Binder substitutions against a DUF2271 protein

The target is a DUF2271 domain-containing protein from Gammaproteobacteria.

Target sequence: MRSLIRTSVLAASLAAAGLAQATSVQVDFEIPRPDAERYAKPYVAIWAENGRESEHLLIWHLQGEKDKWLSDLRRWWRKIGRYDHHVDGLTGATKGAGHYSETFDVNDNWDKFTLYLEAARENGGRSLVKSKIDLSKGQSEYRIPAEDELGDILITIK

Starting binder: QLSEEEYRDRYNELFERFYEEYKGDERFQEFADEIDYSNLDYRELYEELLKFVEKFREKEEEQ

Structure prediction before any mutation:
Amino acid sequence: MRSLIRTSVLAASLAAAGLAQATSVQVDFEIPRPDAERYAKPYVAIWAENGRESEHLLIWHLQGEKDKWLSDLRRWWRKIGRYDHHVDGLTGATKGAGHYSETFDVNDNWDKFTLYLEAARENGGRSLVKSKIDLSKGQSEYRIPAEDELGDILITIK
Amino acid sequence: QLSEEEYRDRYNELFERFYEEYKGDERFQEFADEIDYSNLDYRELYEELLKFVEKFREKEEEQ
């Protein structure tokens, strides 16, 4: 006599694991125009951290080249770039001075996280800035003041 | 004399080797966090990393 009791829990657990709603975050930031005669467009990265977990959001770098300068984004490289040769998310060419707005989906399991922006420019400065975000507080706007290679930043929770 | 690029390569190689072994160590994480915000050039970064590694190894031997 063989009793074939098969636990069909897979379908229920897969459905629960597969349906997470993402937190939508809009980041408005400025790339300032420097007073340098020889202007290079900065590399820019945006990502989120929660403890030791990191989630890539944006990387702007030189296109079509093997880019050895990505490690100039020191924290981004240590947390994300060295582990993921082909980084999912917003990847693009470097951009010049101006105002930019990008919207990202951030892990909805995170009630709290730190949003980082890092910029580095050849023969220029670098900036590493952050904002600690706590969704439980009902605060929908977070601001980071301008610093070197990054202008004012407004983060809006949608 | 080494170029900025040669110092970068040396820094990255040494950092990567120690990161793979010691990434869970609190002392190393504190060092790495400070480097993230620094404006040192790659020669200076490499020198700071060498000092850290030497000091780190001395404490390991005392245990």
């Amino acid at each position: 006599m063989r009793s074939l009791i098969r636990t069909s829990v897979l379908a229920a657990s897969l459905a629960a694991a597969g349906l997470a709603q993402a937190t939508s975050v809009q980041v408005d930031f400025e790339i300032p125009r420097p007073d340098a005669e020889r202007y290079a467009k900065p590399y820019v990265a945006i990502w989120a951290e929660n403890g030791r977990e990191s989630e890539h959001l944006l990387i702007w770098h030189l296109q079509g080249e093997k880019d050895k300068w990505l490690s100039d984004l020191r924290r981004w490289w240590r947390k994300i770039g060295r582990y993921d040769h082909h980084v999912d998310g917003l990847t693009g060419a470097t951009k010049g001075a101006g105002h930019y707005s990008e919207t990202f989906d951030v892990n909805d399991n995170w009630d709290k996280f730190t949003l980082y922006l890092e910029a580095a420019r050849e023969n220029g400065g670098r900036s590493l800035v952050k904002s600690k975000i706590d969704l439980s507080k009902g605060q929908s706007e977070y601001r980071i003041p301008a610093e070197d290679e990054l202008g004012d930043i407004l983060i809006t929770i949608k | 004399q080494l170029s900025e690029e040669e110092y970068r390569d040396r820094y990255n190689e040494l950092f990567e080797r120690f990161y793979e072994e010691y990434k869970g160590d609190e002392r190393f994480q504190e060092f790495a966090d400070e480097i993230d915000y620094s404006n040192l050039d790659y020669r200076e970064l490499y020198e700071e990393l060498l000092k850290f590694v030497e000091k780190f190894r001395e404490k390991e031997e005392e245990q």

All structures and outcomes here are computed, and none is measured.

What happens when binder glycine 24 goes to aspartate and glutamine 29 to asparagine? Gly24, in a loop, has no steady contact, and Gln29 in helix 2 hydrogen-bonds to target Arg78. The pair ranks better and becomes the baseline, the design that later rounds must beat. Asp24 forms a salt bridge with target Arg52, while Asn29 only grazes Arg78. The new charge pairing probably explains the gain.

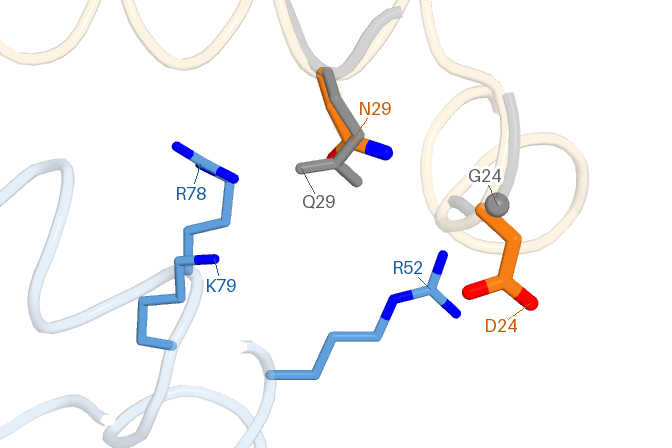
Glycine 24 to aspartate and glutamine 29 to asparagine near target Arg52, Arg78 and Lys79, with old side chains gray, new ones orange and target residues blue. Dashes in these pictures mark polar contacts in a single prediction; the description keeps to bonds found in a majority of the models.

How about isoleucine 35 to glutamate with tyrosine 42 to phenylalanine? The backbone of Ile35 in helix 2 hydrogen-bonds to target Arg74, and Tyr42 in helix 3 bonds to target Asp72. The predicted effect is strongly negative. No reliable binding arrangement emerges, so the cause is uncertain, though phenylalanine lacks the hydroxyl that presumably holds Asp72.

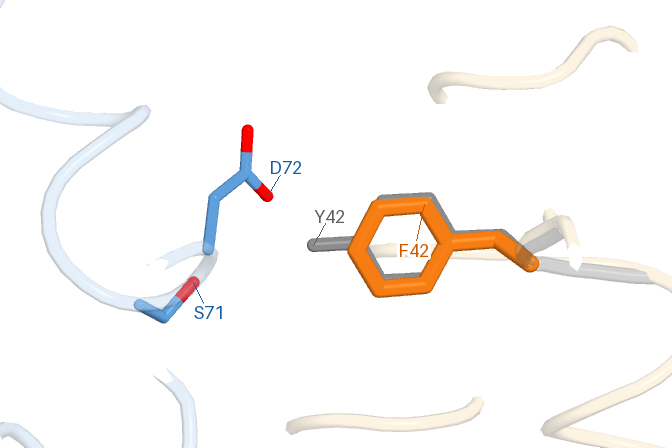
Tyrosine 42 to phenylalanine, overlaid on the baseline pose, by target Ser71 and Asp72.

What follows from alanine 32 to serine and leucine 40 to proline? Ala32 in helix 2 rests against target Arg78, and the loop backbone at Leu40 bonds to target Arg74. This round ranks far worse, and the model cannot place the binder with confidence. Proline may distort the loop, but serine could share the blame.

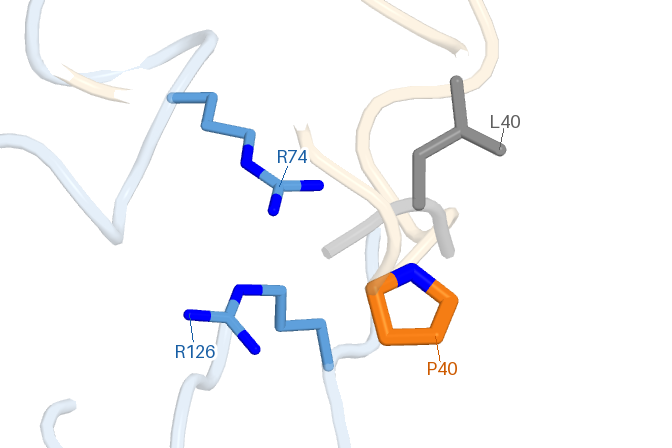
Leucine 40 to proline near target Arg74 and Arg126.

And asparagine 12 to leucine with serine 38 to aspartate? Asn12 in helix 1 hydrogen-bonds to target Ser71. Loop residue Ser38 bonds to target Arg74 through its side chain and to Arg74 and Arg126 through its backbone. The pair is computed to be highly unfavorable, with no trustworthy pose. Leucine cannot keep the bond to Ser71, and aspartate may fit the loop poorly.

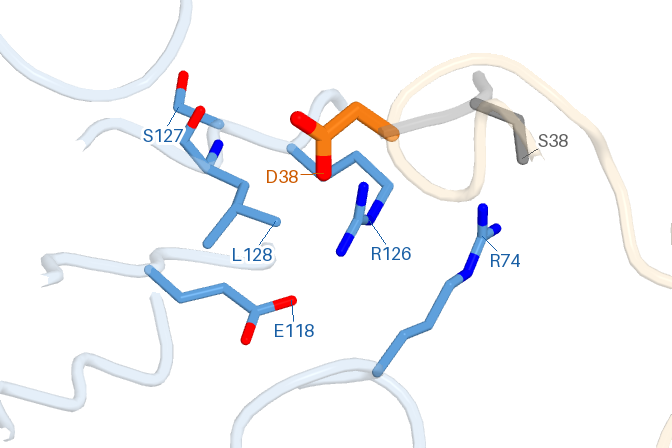
Serine 38 to aspartate, overlaid on the baseline pose, among target Arg74, Glu118, Arg126 and Leu128.

What does glutamine do in place of both glutamate 5 and tyrosine 37? Glu5 in helix 1 pairs with target Lys68, and Tyr37 in helix 2 lies against target Leu128. The design ranks worse. Each glutamine hardly reaches its partner, and binder Tyr19 and Ala32 lose packing as well. The cost may be spread over these losses.

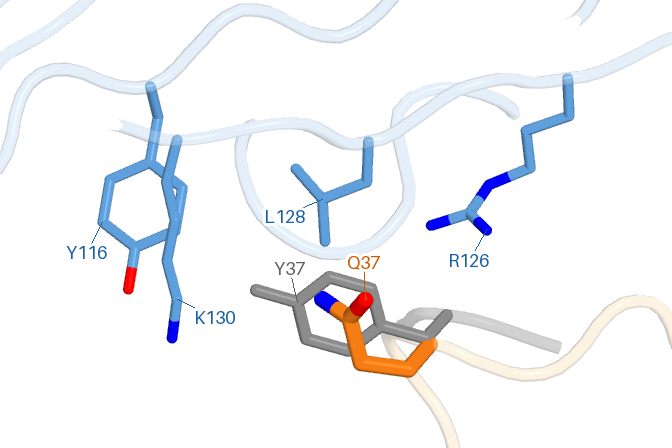
Tyrosine 37 to glutamine near target Tyr116, Arg126, Leu128 and Lys130.

How do aspartate 36 to glutamine and leucine 45 to tyrosine fare? Asp36 in helix 2 forms salt bridges with target Arg75 and Arg78, and Leu45 in helix 3 leans on target Arg74. The predicted effect is sharply negative. Gln36 still hydrogen-bonds to Arg75 and Arg78, and Tyr45 bonds to Arg74 and Arg126, but binder Ser38 lets go of Arg74. Neutral hydrogen bonds seem a poor substitute for charge pairing here.

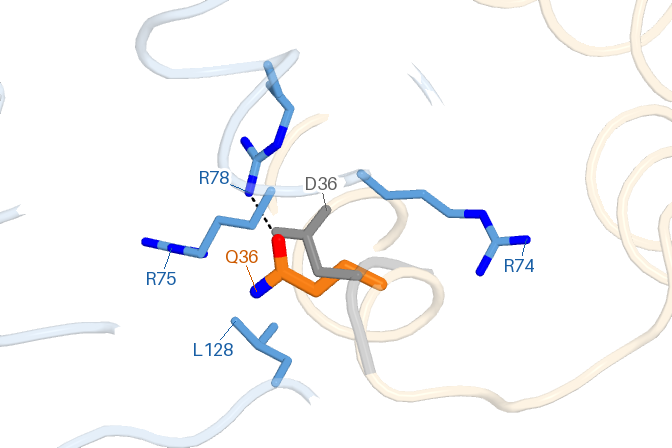
Aspartate 36 to glutamine beside target Arg74, Arg75, Arg78 and Leu128.

What about serine 38 to glutamate and asparagine 39 to phenylalanine? In this loop, Ser38 holds target Arg74 and Arg126, while Asn39 only brushes them and target Asp148. The result ranks far worse. Glu38 keeps just a backbone bond to Arg74, Phe39 finds no steady partner, and binder Leu40 loses its bond to Arg74. The loop probably depends more on fit than on added negative charge.

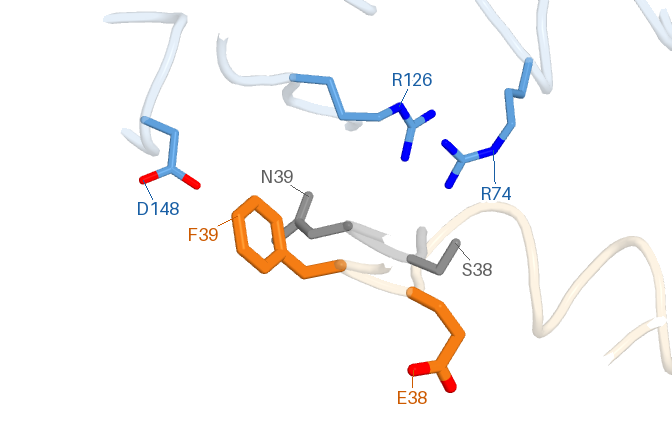
Serine 38 to glutamate and asparagine 39 to phenylalanine near target Arg74, Arg126 and Asp148.

What comes of tyrosine 37 to aspartate with asparagine 39 to histidine? Tyr37 packs against target Leu128, and Asn39 makes only glancing contacts. The pair is computed to be favorable and is carried forward. His39 rests on target Glu147 and hydrogen-bonds to it, while Asp37 skims target Leu128 and Lys130. The histidine contact may help, as may extra negative charge near a basic surface.

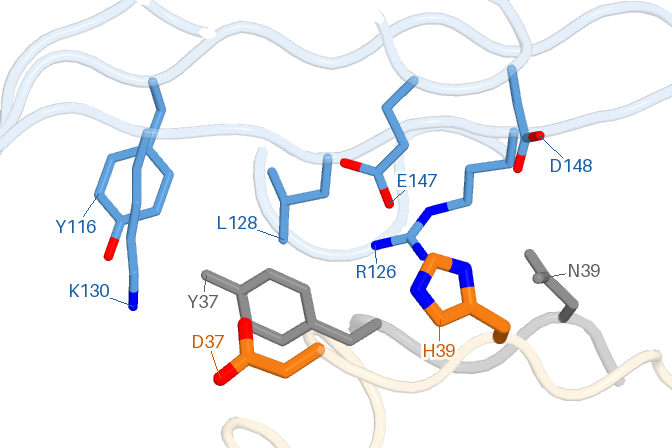
Tyrosine 37 to aspartate and asparagine 39 to histidine near target Leu128, Lys130, Glu147 and Asp148.

How does the binder take tyrosine 19 to valine and histidine 39 to glutamine? Tyr19 in helix 1 lies against target Arg78 and Arg82 and bonds to target Tyr83, while His39 holds target Glu147. It ranks far worse, with no dependable pose. Both sets of contacts are at stake, and their effects cannot be separated.

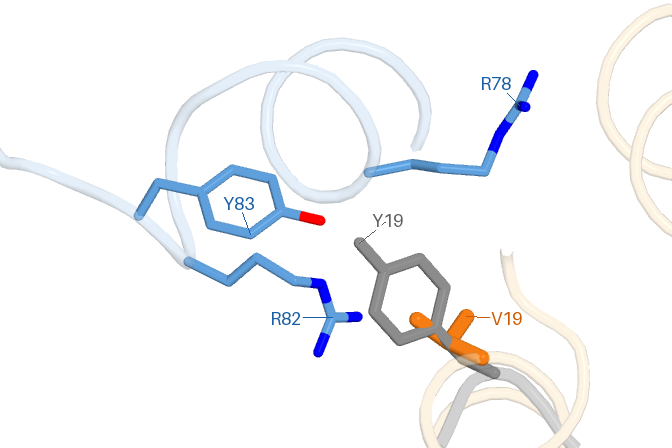
Tyrosine 19 to valine, overlaid on the baseline pose, by target Arg78, Arg82 and Tyr83.

What if glutamate 5 goes to phenylalanine and tyrosine 19 to aspartate? In this baseline Glu5 scarcely meets target Lys68 and Trp69, and Tyr19 contacts target Arg78, Arg82 and Tyr83. The predicted effect is about neutral, so the baseline stays. Phe5 settles on Trp69, and Asp19 pairs with Arg82 as binder Glu16 loses that salt bridge. The gains and losses may simply cancel.

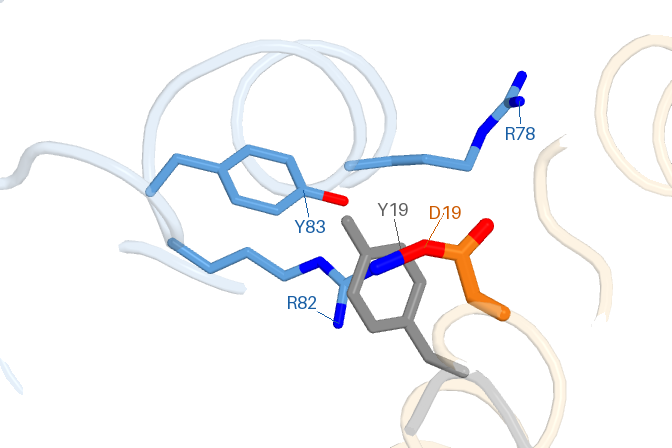
Tyrosine 19 to aspartate beside target Arg78, Arg82 and Tyr83.

Where do arginine 8 to methionine and arginine 57 to glutamate lead? Arg8 in helix 1 pairs with target Asp72, rests on Trp69, and bonds to Ser71 and the Lys68 backbone. Arg57 in helix 3 has no steady contact. The pair is computed to be very unfavorable. Met8 keeps only the packing on Trp69 and Glu57 stays clear of the target, which points toward Arg8's lost polar contacts.

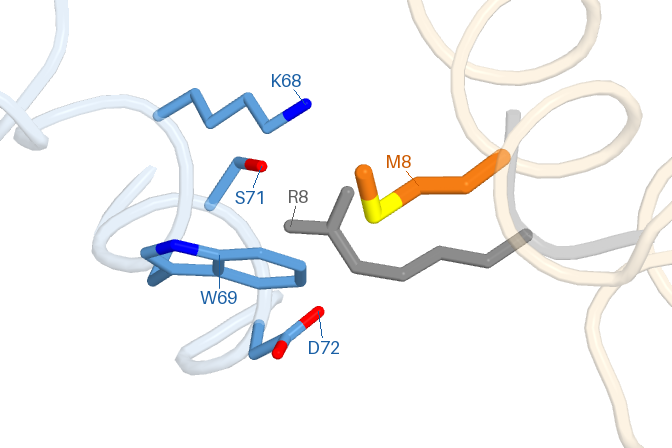
Arginine 8 to methionine near target Lys68, Trp69, Ser71 and Asp72.

What about phenylalanine 15 to methionine with tyrosine 19 to glutamate? Both helix 1 rings press on target Arg78, and Tyr19 also contacts target Arg82 and Tyr83. The design ranks better and becomes the baseline. Met15 keeps the packing, while Glu19 forms salt bridges with both Arg78 and Arg82. Glutamate's extra reach over aspartate plausibly helps, although methionine may contribute too.

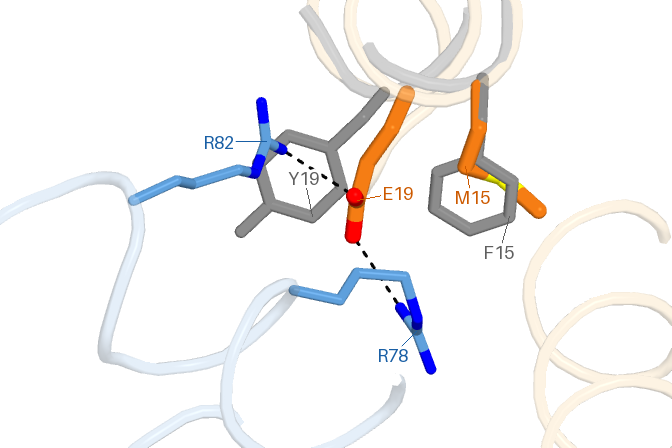
Phenylalanine 15 to methionine and tyrosine 19 to glutamate by target Arg78 and Arg82, with the old binder overlaid on the new pose.

How do glutamate 16 to threonine and lysine 55 to glutamate compare? Glu16 in helix 1 now rests on target Arg82, and Lys55 in helix 3 has no steady partner. The design ranks about the same and is not kept. Thr16 hardly reaches Arg82, and Glu55 makes no lasting contact. With binder Glu19 pairing with Arg82, position 16 seems to matter little.

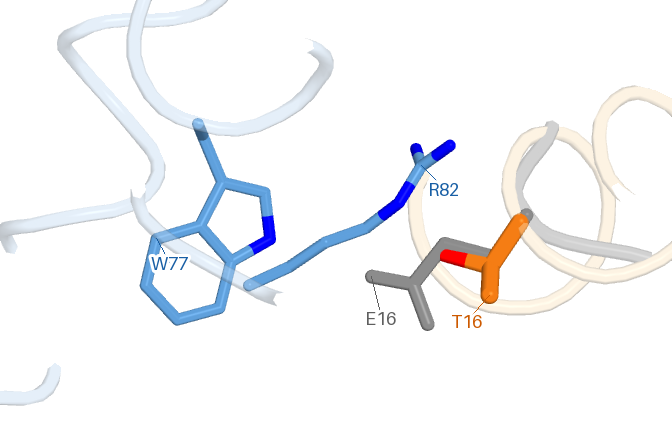
Glutamate 16 to threonine near target Trp77 and Arg82.

What happens with glutamate 4 to tyrosine and leucine 45 to methionine? Glu4 in helix 1 has no stable contact, and Leu45 leans on target Arg74. The predicted effect is negative. Tyr4 grazes target Trp69 and Asp72, and Met45 still meets Arg74. However, binder Arg8, Met15 and Ile35 lose their contacts with target Asp72, Arg78 and Arg74 respectively, suggesting a shifted fit.

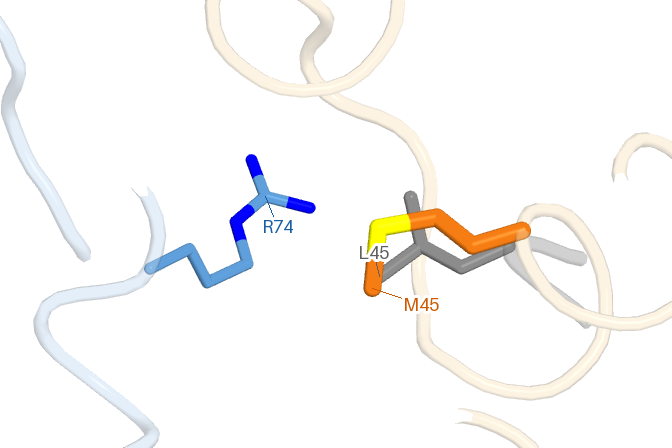
Leucine 45 to methionine beside target Arg74.

And glutamate 20 to arginine with aspartate 33 to leucine? Glu20 in helix 1 brushes target Tyr83, and Asp33 in helix 2 forms salt bridges with target Arg75 and Arg78. This round ranks far worse. Leu33 makes only faint contacts, and Arg20 sits close to the like charge of target Arg82. Lost attraction and added repulsion probably both count.

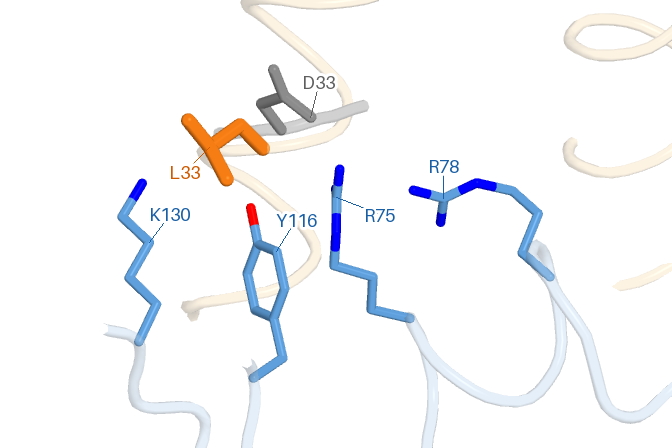
Aspartate 33 to leucine near target Arg75, Arg78, Tyr116 and Lys130.

What results from aspartate 36 to glutamine and aspartate 37 to valine? Asp36 pairs with target Arg75 and Arg78 and bonds to Arg126 through its backbone, while Asp37 skims target Leu128. The pair is computed to be strongly unfavorable. Both new residues pack against Leu128, but Gln36 trades the salt bridges for hydrogen bonds and loses Arg126. A second large drop with Gln36 suggests that the charge matters.

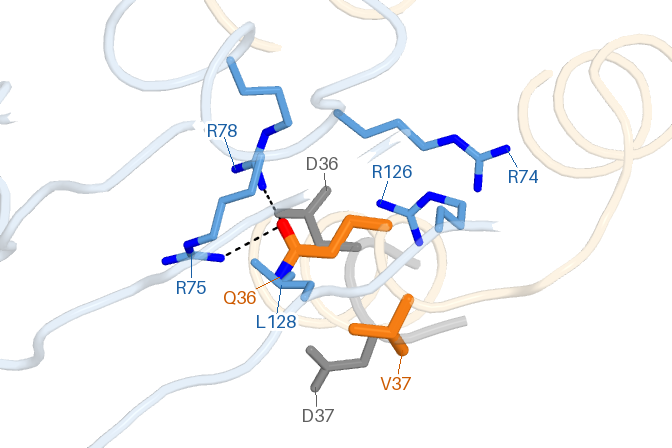
Aspartate 36 to glutamine and aspartate 37 to valine among target Arg75, Arg78, Arg126 and Leu128.

How about glutamate 19 to proline with aspartate 36 to tryptophan? Glu19 pairs with target Arg78 and Arg82, and Asp36 with target Arg75 and Arg78. The predicted effect is heavily negative. Pro19 only brushes target Tyr83, Trp36 lies against target Arg74 and Arg78, and binder Asp24 loses target Arg52. Packing apparently cannot replace the salt bridges, and proline may also bend helix 1.

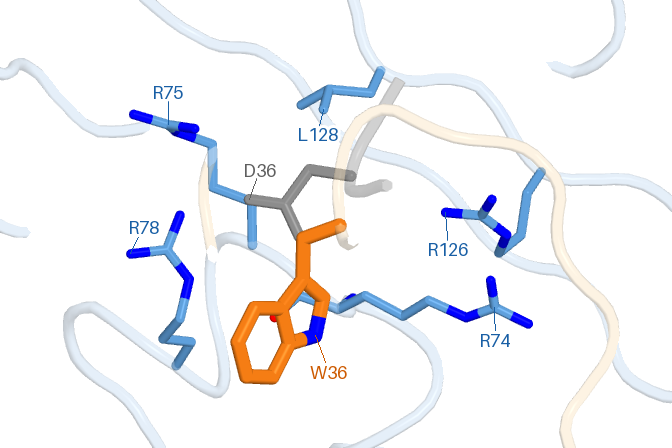
Aspartate 36 to tryptophan among target Arg74, Arg75, Arg78 and Arg126.

What do glutamate 19 to valine and aspartate 37 to glutamine do? Glu19 holds target Arg78 and Arg82, while Asp37 makes slight contact with target Leu128. The design ranks worse. Val19 still rests on Arg78 without salt bridges, Gln37 remains marginal, and binder Arg8 loses target Asp72. The missing charge pairs are the likely cost.

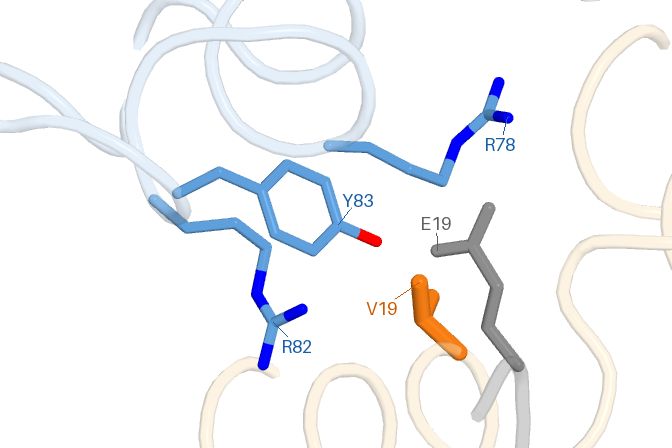
Glutamate 19 to valine beside target Arg78, Arg82 and Tyr83.

What about arginine 8 to proline with aspartate 33 to methionine? Arg8 pairs with target Asp72, though near the like charge of target Lys68, and Asp33 pairs with target Arg75 and Arg78. The substitutions are computed to be highly unfavorable, and no credible pose is found. Neither new residue can form a salt bridge, and proline may disrupt helix 1.

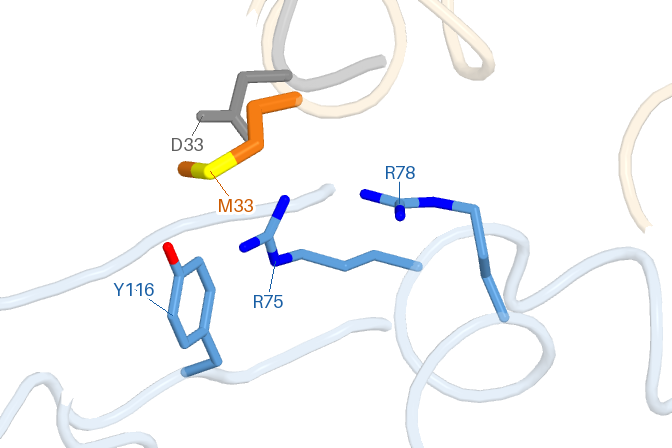
Aspartate 33 to methionine, overlaid on the baseline pose, near target Arg75, Arg78 and Tyr116.

Which design comes out best? It is the baseline carrying Met15, Glu19, Asp24, Asn29, Asp37 and His39. It ranks far better than the start, and its interface is predicted with confidence.

Final binder: QLSEEEYRDRYNELMERFEEEYKDDERFNEFADEIDDSHLDYRELYEELLKFVEKFREKEEEQ

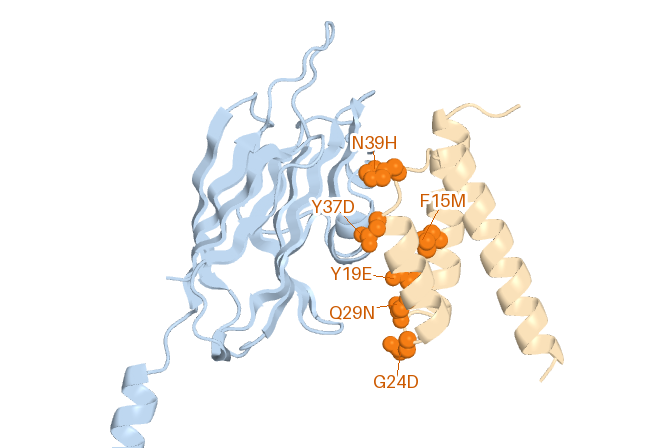
The whole final complex, with the target pale blue, the binder pale orange and side chains that differ from the start as orange spheres.

What does this target want from a binder? The predictions favor acidic side chains facing its arginines: binder Asp33 and Asp36 at target Arg75 and Arg78, Glu19 at Arg78 and Arg82, and Asp24 at Arg52. Target Asp72 is served by a positive residue at binder position 8 and a tyrosine at 42, with Asn12 bonding to target Ser71 nearby. Nonpolar Met15 and Leu45 cover target Arg78 and Arg74, and the binder backbone at Ile35 and Ser38 also holds Arg74. His39 arrives with a gain, but its bond to target Glu147 is not among the final contacts. Binder positions 5 and 16 appear more tolerant.

The predictions disfavor removing the charge at binder positions 8, 19, 33 or 36, swapping Ser38 for an acid, placing a positive residue beside target Arg82, and putting proline in helix 1 or the contact loop. Because substitutions come in pairs throughout, each single-position preference is an inference.